The target is a lipocalin-like domain-containing protein from Planctomycetia.

Target sequence: MAIYVGIWKINEDDQYATYEFGPNEDRVGVVRVAKEDGSTEVITEVPDDEKRAYSPCARRKLLLHWRKQEFPDKTCFAS

Starting antibody Fv, numbered sequentially along each chain: VH: QVQLQQSGAELVKPGASVKLSCKASGYTFTDRRIYWVKQRPGQGLEWIGEIDPEDGEANFNEKFKSKATLTVDKSSSTAYMQLSSLTSEDSAVYYCTRGPFLVYWGQGTLVTVSA VL: DIQMTQSPASLSVSVGETVTITCRASENINKHLAWYQQKQGKSPQLLVYAASYLFDGVPSRFSGSGSGTQYSLKINSLQSEDFGSYYCQHKPGSTITFGGGTKLEIK

A model of the two together, with the target as the first chain:
């Protein structure tokens, strides 16, 4: 099964980059990545995502960007 | 340095139509939806609808489906909202805004419908 | 559709006071809530996202809290530049819902 997760930056400071994520802009959760160590924290899950299909994809993609020392304005996970 | 620059104030007669513009800059226009919001004098904020510039698909608040038409012009990075069959109820400031969480707002366009 | 009931509708206060504005959702919105400030004659500006996270550049005297159906915006030691209108906002699925607003006026 193919999955698409859009990932859009809300906010960024010296400690965190914070993103909306979801199947589209109308249905989003919030996640952040710590600049110090690449750890991710899901702040809110995507609405009506009982299986939590989207947050693992967003966390994985943001970790990959962190390993490159980048925090793009927009990115996505597609499989 | 995202900016949404809206067209100037409009003074129009009842029954006419008006087309408002929202020129986006500082980002890739097709990457984000544009949302439209109405605010009558002394009143709160009311969502009208949204458009995806990538494919031109629009979604509307049911209240505005017959009132508003949303379009985009990719070549000029501009979103448009046409309001038809204007009445005094349509006199308001109209905003365009962009996600996430509607962080970026245009300056608003005042529409005054007067006989 | 989810309804957002914001209170109070208006509030008259002095500089230095602490203000709390509330927003009640008709159903659980799971912290998918934002707060906006709108100064007279200006467009709204984001203050808080995800119920409690301050947007960049927002003074720390602002704080958001809440969960489920009940949410609050608190302004500690109110400053003269804080007067204006405040709106809560929820954006689940294909609709965007604003609270009715709170007008904060100088006493």
């Amino acid at each position: 099964m193919a999955i698409y997760v859009g990932i859009w930056k809300i906010n960024e400071d010296d400690q965190y980059a914070t993103y909306e994520f979801g199947p589209n802009e109308d249905r989003v959760g919030v996640v952040r990545v710590a600049k110090e160590d690449g750890s991710t924290e899901v702040i809110t899950e995507v609405p009506d995502d009982e299986k939590r299909a989207y947050s693992p994809c967003a966390r994985r993609k943001l970790l990959l960007h962190w390993r490159k020392q980048e925090f793009p304005d927009k990115t996505c996970f597609a499989s | 340095q995202v900016q949404l620059q809206q067209s100037g104030a409009e003074l129009v007669k009842p029954g006419a139509s008006v087309k408002l513009s929202c020129k986006a800059s500082g980002y890739t226009f097709t990457d984000r939806r544009i949302y439209w919001v109405k605010q009558r004098p002394g009143q709160g904020l009311e969502w009208i609808g949204e458009i995806d510039p990538e494919d031109g698909e629009a979604n509307f608040n049911e209240k505005f489906k017959s009132k508003a038409t949303l379009t985009v012009d990719k070549s000029s990075s501009t979103a448009y909202m046409q309001l038809s069959s204007l009445t005094s109820e349509d006199s308001a400031v109209y905003y365009c805004t962009r996600g996430p969480f509607l962080v970026y707002w245009g300056q608003g366009t005042l529409v005054t419908v007067s006989a | 559709d989810i309804q957002m009931t914001q209170s109070p509708a208006s509030l008259s206060v002095s500089v230095g006071e602490t203000v709390t504005i509330t927003c009640r959702a008709s159903e659980n919105i799971n912290k998918h809530l934002a707060w906006y400030q709108q100064k007279q004659g200006k467009s709204p500006q984001l203050l808080v996202y995800a119920a409690s996270y301050l947007f960049d550049g927002v003074p720390s005297r602002f704080s958001g809290s809440g969960s489920g159906t009940q949410y609050s915006l608190k302004i500690n030691s109110l400053q003269s530049e804080d007067f204006g209108s405040y709106y809560c906002q929820h954006k689940p699925g294909s609709t965007i819902t604003f609270g009715g607003g709170t007008k904060l006026e100088i006493k």

All structures and binding effects described here are predicted by computation, not measured in a laboratory.

## Step 1: Light-chain Lys91Arg

Light-chain Lys91, in CDR-L3, forms a salt bridge with target Asp26 and a hydrogen bond to the backbone of target Glu25. What does Lys91Arg do to this pairing?

It is expected to enhance affinity and becomes the reference, the best design so far. Arginine keeps both interactions and also packs against Asp26, probably helped by its broad, flat guanidinium group. Elsewhere, heavy-chain Tyr35 gains a hydrogen bond to target Glu25, and light-chain Pro92 settles against target Pro47.

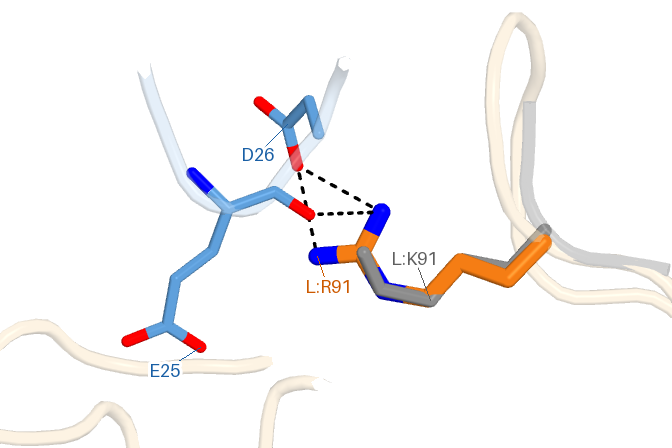
Light-chain Lys91Arg beside target Glu25 and Asp26, with the old side chain gray, the new one orange and target residues blue. These views use one predicted model apiece and draw its polar contacts as dashes; the description keeps to bonds found in a majority of the models.

## Step 2: Heavy-chain Phe101Tyr

Heavy-chain Phe101, in CDR-H3, rests on target Ile10 and Glu20, and its backbone hydrogen-bonds to Glu20. How does the hydroxyl added by Phe101Tyr fare?

The variant is superior by the score and becomes the reference. Tyrosine makes the same contacts, so the cause may be indirect. Light-chain Tyr49 gains a hydrogen bond to target Asn11 while leaving target Val30, and light-chain His32 stops packing on target Thr44.

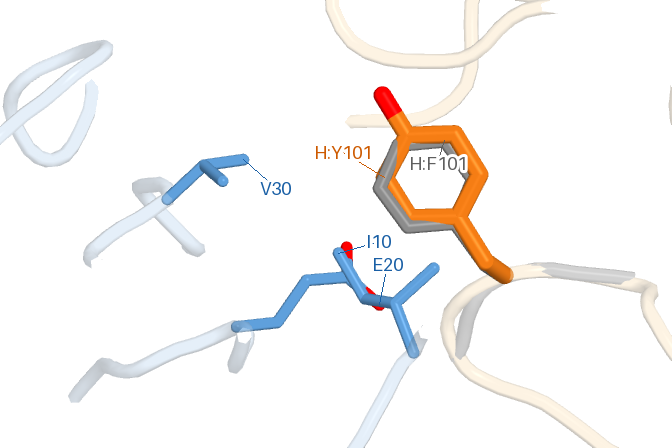
Heavy-chain Phe101Tyr with target Ile10, Glu20 and Val30.

## Step 3: Light-chain Ala50Lys

Light-chain Ala50, in CDR-L2, only grazes target Val30 and Ile43. What happens when Ala50Lys extends the side chain?

Affinity is expected to fall sharply, and the complex can no longer be modelled with confidence. A long, charged side chain probably fits poorly against these hydrophobic residues.

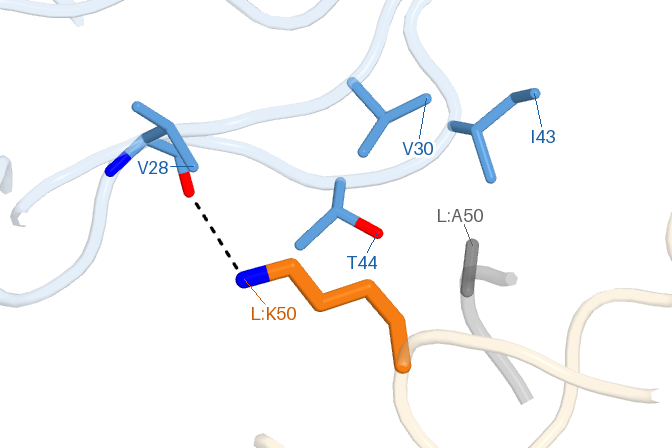
Light-chain Ala50Lys with target Val28, Val30, Ile43 and Thr44.

## Step 4: Heavy-chain Arg98Asn

Heavy-chain Arg98, in CDR-H3, makes a salt bridge with target Asp73. What follows when Arg98Asn removes the charge?

The score is about the same, so the reference stays. Asparagine makes no lasting contact with the target. The bridge seems dispensable, perhaps because heavy-chain Arg32 also pairs with Asp73.

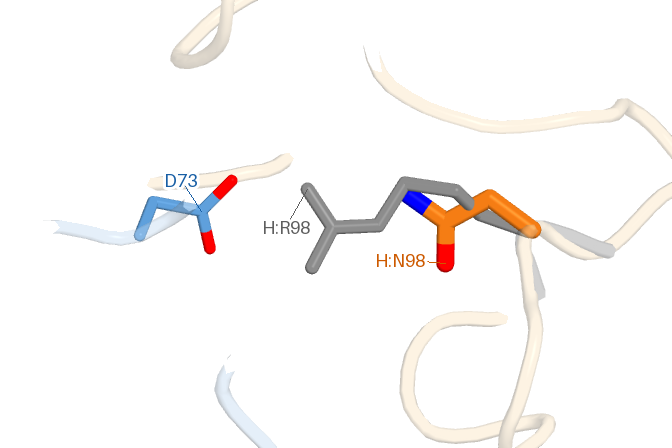
Heavy-chain Arg98Asn with target Asp73.

## Step 5: Light-chain Tyr49Thr + Phe55Gln

Light-chain Tyr49, a framework residue, lies across target Ile10, Asn11 and Thr18 and hydrogen-bonds to the latter two. Light-chain Phe55 also leans on Asn11. How does Tyr49Thr + Phe55Gln, trading both rings for smaller polar groups, compare?

It is far inferior by the score and yields no reliable binding geometry. Lost aromatic packing on this target strand is the likely cause, though the step cannot divide the cost between the changes.

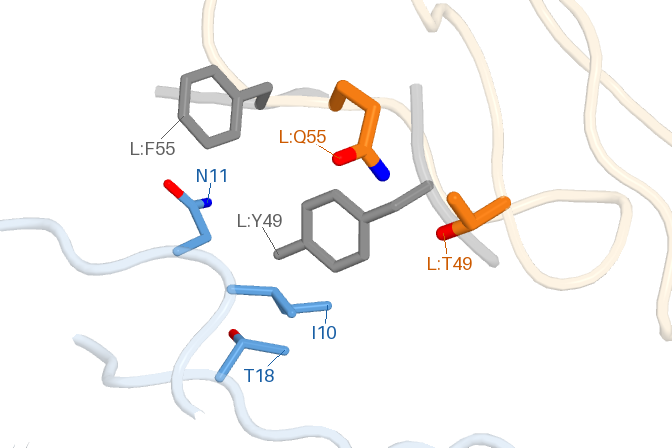
Light-chain Tyr49Thr + Phe55Gln with target Ile10, Asn11 and Thr18.

## Step 6: Light-chain Leu54Ile

Light-chain Leu54, in CDR-L2, scarcely reaches target Asn11. Does moving its branch point with Leu54Ile matter?

Predicted affinity is essentially unchanged, and the reference stands. Isoleucine stays just as peripheral, while light-chain Pro92 picks up target Val28. A similarly sized aliphatic residue appears to serve equally well.

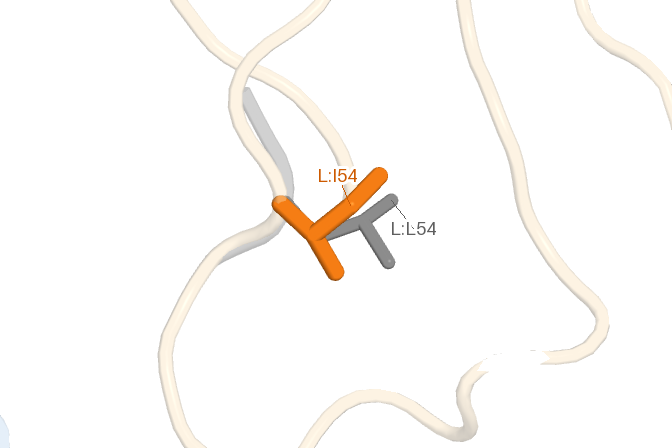
Light-chain Leu54Ile, with no target residue close enough to be drawn.

## Step 7: Light-chain Leu54Phe

What if the same leucine, on the fringe of target Asn11, becomes aromatic through Leu54Phe?

This change is expected to reduce affinity. Phenylalanine still hardly meets the target, but light-chain Tyr49 loses its hydrogen bond to Asn11 and now packs on target Val30. The ring may disturb its own loop in a way isoleucine does not.

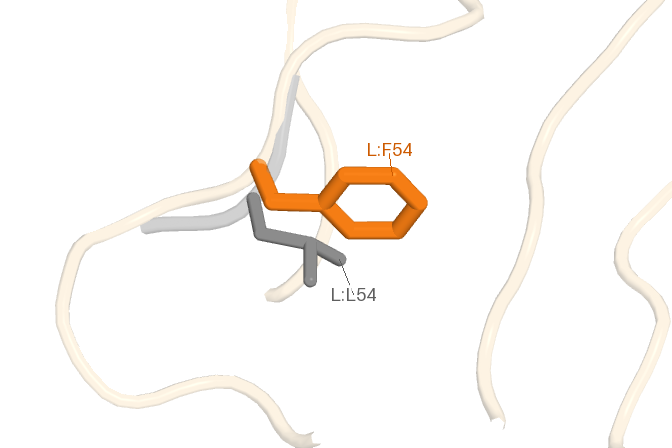
Light-chain Leu54Phe, with no target residue near enough to appear.

## Step 8: Heavy-chain Asp31Ala

Heavy-chain Asp31, in CDR-H1, packs against target Lys74 and hydrogen-bonds through its backbone to target Trp8. It also sits near the like charge of target Asp73. Where does Asp31Ala leave the balance?

By the score, the variant is far inferior. Alanine still touches Lys74 and removes the repulsion, but the bond to Trp8 disappears. Aspartate may help position the loop, and its charge may suit the lysine.

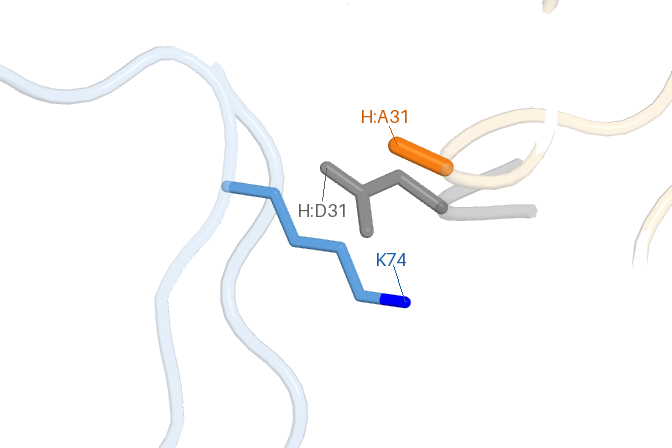
Heavy-chain Asp31Ala with target Lys74.

## Step 9: Heavy-chain Asp31Tyr + light-chain Asp56Ser

Heavy-chain Asp31 contacts target Trp8 and Lys74, while light-chain Asp56 bonds through its backbone to target Asn11. They lie near target Asp73 and Asp13, respectively. What comes of neutralizing both with Asp31Tyr + Asp56Ser?

The pair is expected to reduce affinity. Tyr31 keeps the Trp8 bond and Lys74 packing, and Ser56 hydrogen-bonds to Asn11, so the contacts offer no clear explanation. Neither change can be singled out, but removing like charges evidently does not guarantee a gain.

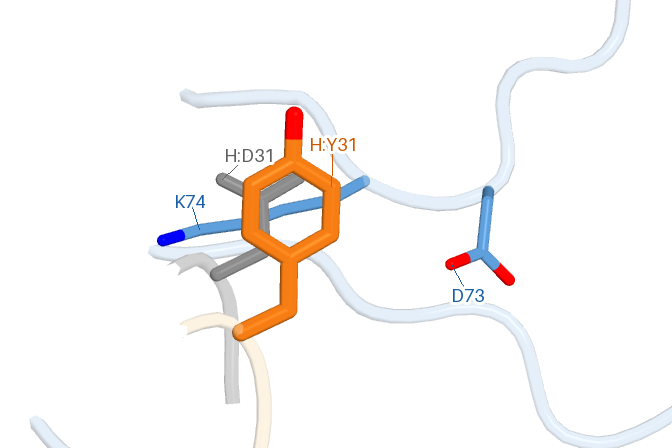
Heavy-chain Asp31Tyr with target Asp73 and Lys74.

## Step 10: Heavy-chain Tyr27Phe

Heavy-chain Tyr27, in CDR-H1, just brushes target Asp73. What is the effect of deleting its hydroxyl with Tyr27Phe?

The score hardly moves, and the change is not kept. Phenylalanine makes the same marginal contact, suggesting that the hydroxyl contributes little.

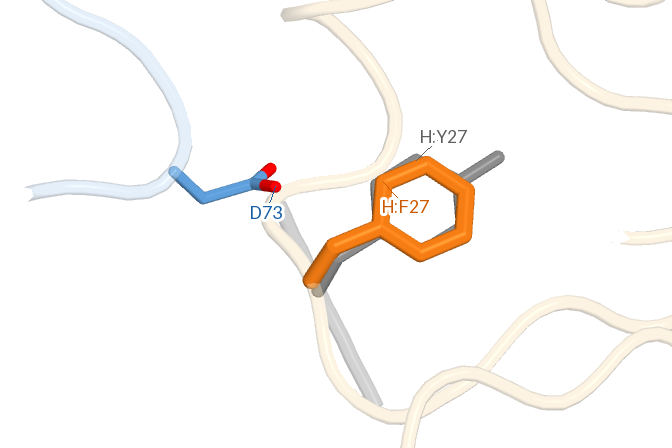
Heavy-chain Tyr27Phe with target Asp73.

## Step 11: Light-chain His32Phe + Gly93His

Light-chain His32 packs on target Pro47 and hydrogen-bonds to the backbone of target Glu45. Light-chain Gly93 shares a backbone-to-backbone hydrogen bond with target Asp26. How does His32Phe + Gly93His perform?

A large reduction in affinity is expected. Phe32 spreads over target Val28, Gly29, Thr44 and Pro47, and His93 also meets Pro47, but both hydrogen bonds vanish, as does the one from heavy-chain Tyr101 to target Glu20. Added packing apparently cannot replace these precise polar contacts, although either change could be responsible.

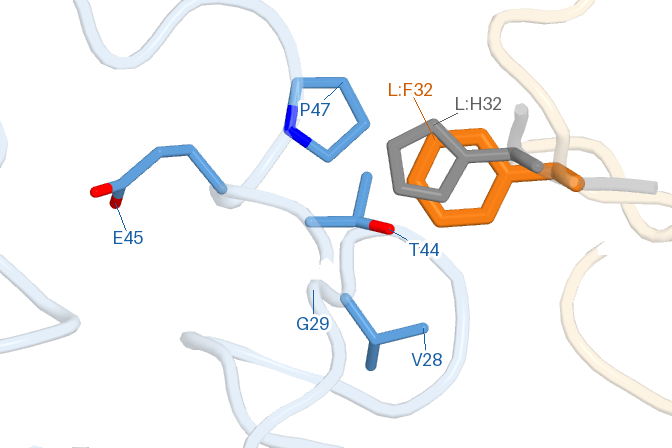
Light-chain His32Phe with target Val28, Gly29, Thr44, Glu45 and Pro47.

## Step 12: Light-chain Tyr49Asn

Light-chain Tyr49 covers target Ile10, Asn11 and Thr18, hydrogen-bonding to Asn11 and Thr18. What does Tyr49Asn do when light-chain Phe55 is left intact?

The result is far inferior by the score, with no dependable placement on the target. Asparagine can form hydrogen bonds but, like threonine in step 5, probably lacks the reach and surface of the ring. Here, replacing Tyr49 alone is enough to cause the drop.

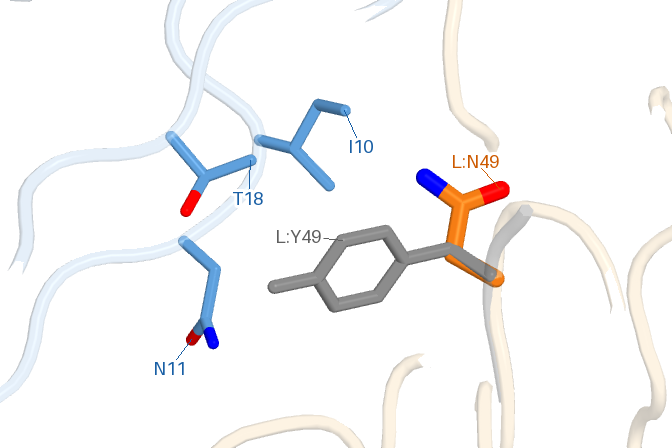
Light-chain Tyr49Asn, laid onto the reference pose, with target Ile10, Asn11 and Thr18.

## Step 13: Heavy-chain Tyr35Phe

Heavy-chain Tyr35, in CDR-H1, hydrogen-bonds to target Glu25. How does the design respond when Tyr35Phe removes the hydroxyl?

The change is expected to reduce affinity. Phenylalanine has no persistent target contact, which suggests that the hydroxyl makes this position useful. The same substitution is neutral at heavy-chain Tyr27, which has no such bond to lose.

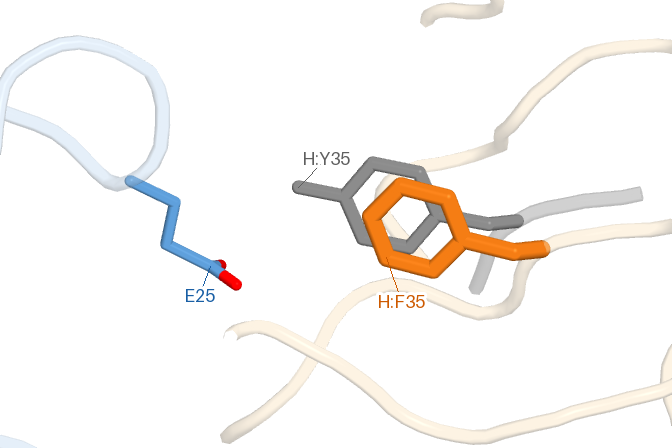
Heavy-chain Tyr35Phe with target Glu25.

## Step 14: Heavy-chain Pro100Ser

Heavy-chain Pro100, in CDR-H3, nestles against target Trp8, Glu20 and Glu25. What does Pro100Ser do in this space?

It scores about level with the reference, which is retained. Serine trades the packing for a hydrogen bond to Glu20, and heavy-chain Tyr101 reaches target Val30. Heavy-chain Arg32 gains salt bridges to Glu20 and Glu25 but loses hydrogen bonds to the backbones of target Lys9 and Asp73. These gains and losses plausibly cancel.

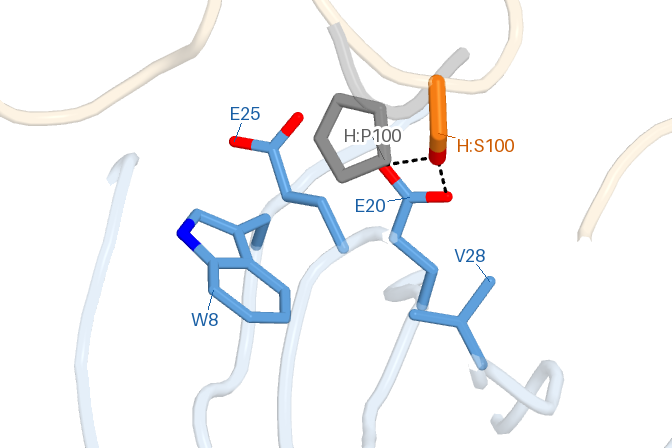
Heavy-chain Pro100Ser with target Trp8, Glu20, Glu25 and Val28.

## Step 15: Heavy-chain Pro100Asp

How does Pro100Asp compare at that same site, where proline meets target Trp8, Glu20 and Glu25?

Affinity is expected to drop steeply, and the predicted arrangement becomes uncertain. Since serine is tolerated, losing the proline ring is unlikely to be the whole cause. More probably, the two glutamates repel the new carboxylate.

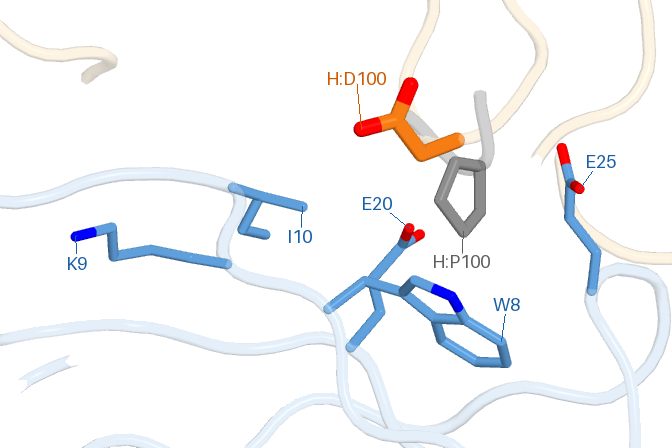
Heavy-chain Pro100Asp with target Trp8, Lys9, Ile10, Glu20 and Glu25.

## Step 16: Light-chain Tyr53Arg

Light-chain Tyr53, in CDR-L2, lies against target Ile43. What happens when Tyr53Arg exchanges its ring for a positive charge?

The variant proves far inferior by the score, and no trustworthy complex emerges. Arginine is probably a poorer partner for isoleucine, and nearby target Arg32 may repel it despite the presence of target Glu41.

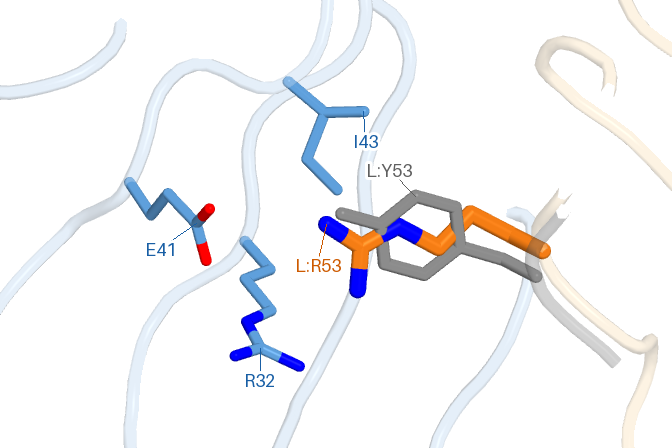
Light-chain Tyr53Arg with target Arg32, Glu41 and Ile43.

## Step 17: Heavy-chain Arg33Tyr + light-chain Asn30Asp

Heavy-chain Arg33 forms a salt bridge with target Asp26, packs on target Glu25 and bonds to Glu25 through its backbone. Light-chain Asn30 only skims target Thr44. How does Arg33Tyr + Asn30Asp fare?

The pair is expected to enhance affinity and becomes the reference. Tyr33 keeps both Glu25 contacts but gives up the bridge, while Asp30 remains peripheral. Light-chain His32 regains its packing on Thr44. Meanwhile, heavy-chain Arg98 releases target Asp73, and light-chain Tyr49 loses its bond to target Thr18 as light-chain Asp56 moves clear of target Asp13.

Light-chain Arg91 may be partner enough for Asp26, but the contacts do not clearly explain the gain, and neither change can be credited alone.

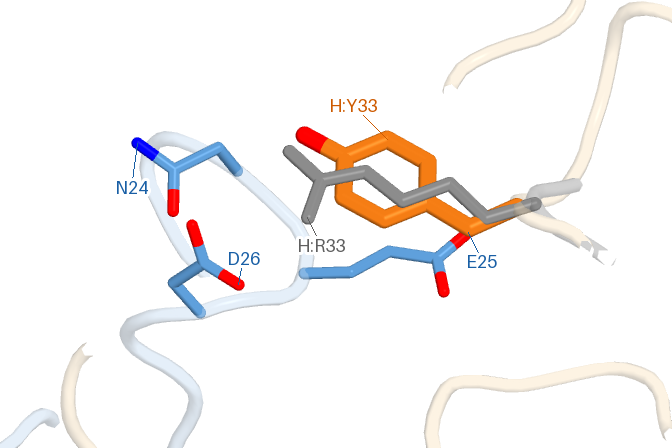
Heavy-chain Arg33Tyr with target Asn24, Glu25 and Asp26.

## What this target wants from a binder

The best design carries heavy-chain Arg33Tyr + Phe101Tyr and light-chain Asn30Asp + Lys91Arg. It is far superior to the start by the score, and its interface is predicted with confidence.

Final sequence: VH: QVQLQQSGAELVKPGASVKLSCKASGYTFTDRYIYWVKQRPGQGLEWIGEIDPEDGEANFNEKFKSKATLTVDKSSSTAYMQLSSLTSEDSAVYYCTRGPYLVYWGQGTLVTVSA VL: DIQMTQSPASLSVSVGETVTITCRASENIDKHLAWYQQKQGKSPQLLVYAASYLFDGVPSRFSGSGSGTQYSLKINSLQSEDFGSYYCQHRPGSTITFGGGTKLEIK

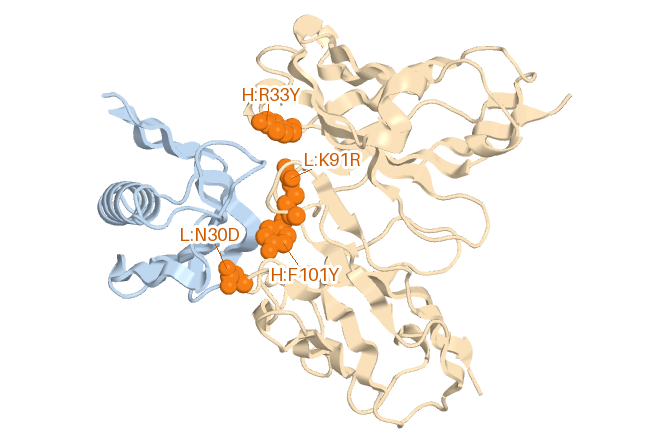
The final complex, with the target pale blue, the binder pale orange and side chains that differ from the start as orange spheres.

At the target's acidic Glu25–Asp26 loop, the predictions favor arginine at light-chain 91 and a tyrosine hydroxyl at heavy-chain 35. Tyrosine at heavy-chain 33 is supported only together with light-chain Asp30.

On the target's strands, they favor tyrosines: heavy-chain 101 over Ile10 and Glu20, light-chain 49 over Ile10, Asn11 and Thr18, and light-chain 53 over Ile43. They also favor keeping heavy-chain Asp31 by target Trp8 and Lys74, and light-chain His32 and Gly93, tested only together, for their bonds to the target backbone. Heavy-chain 100 accepts the small, uncharged proline or serine, while the heavy-chain Arg98 salt bridge and Tyr27 hydroxyl appear optional.

The predictions disfavor a negative charge at heavy-chain 100, long positive side chains at light-chain 50 and 53, small polar residues at light-chain 49, and phenylalanine at light-chain 54 or heavy-chain 35.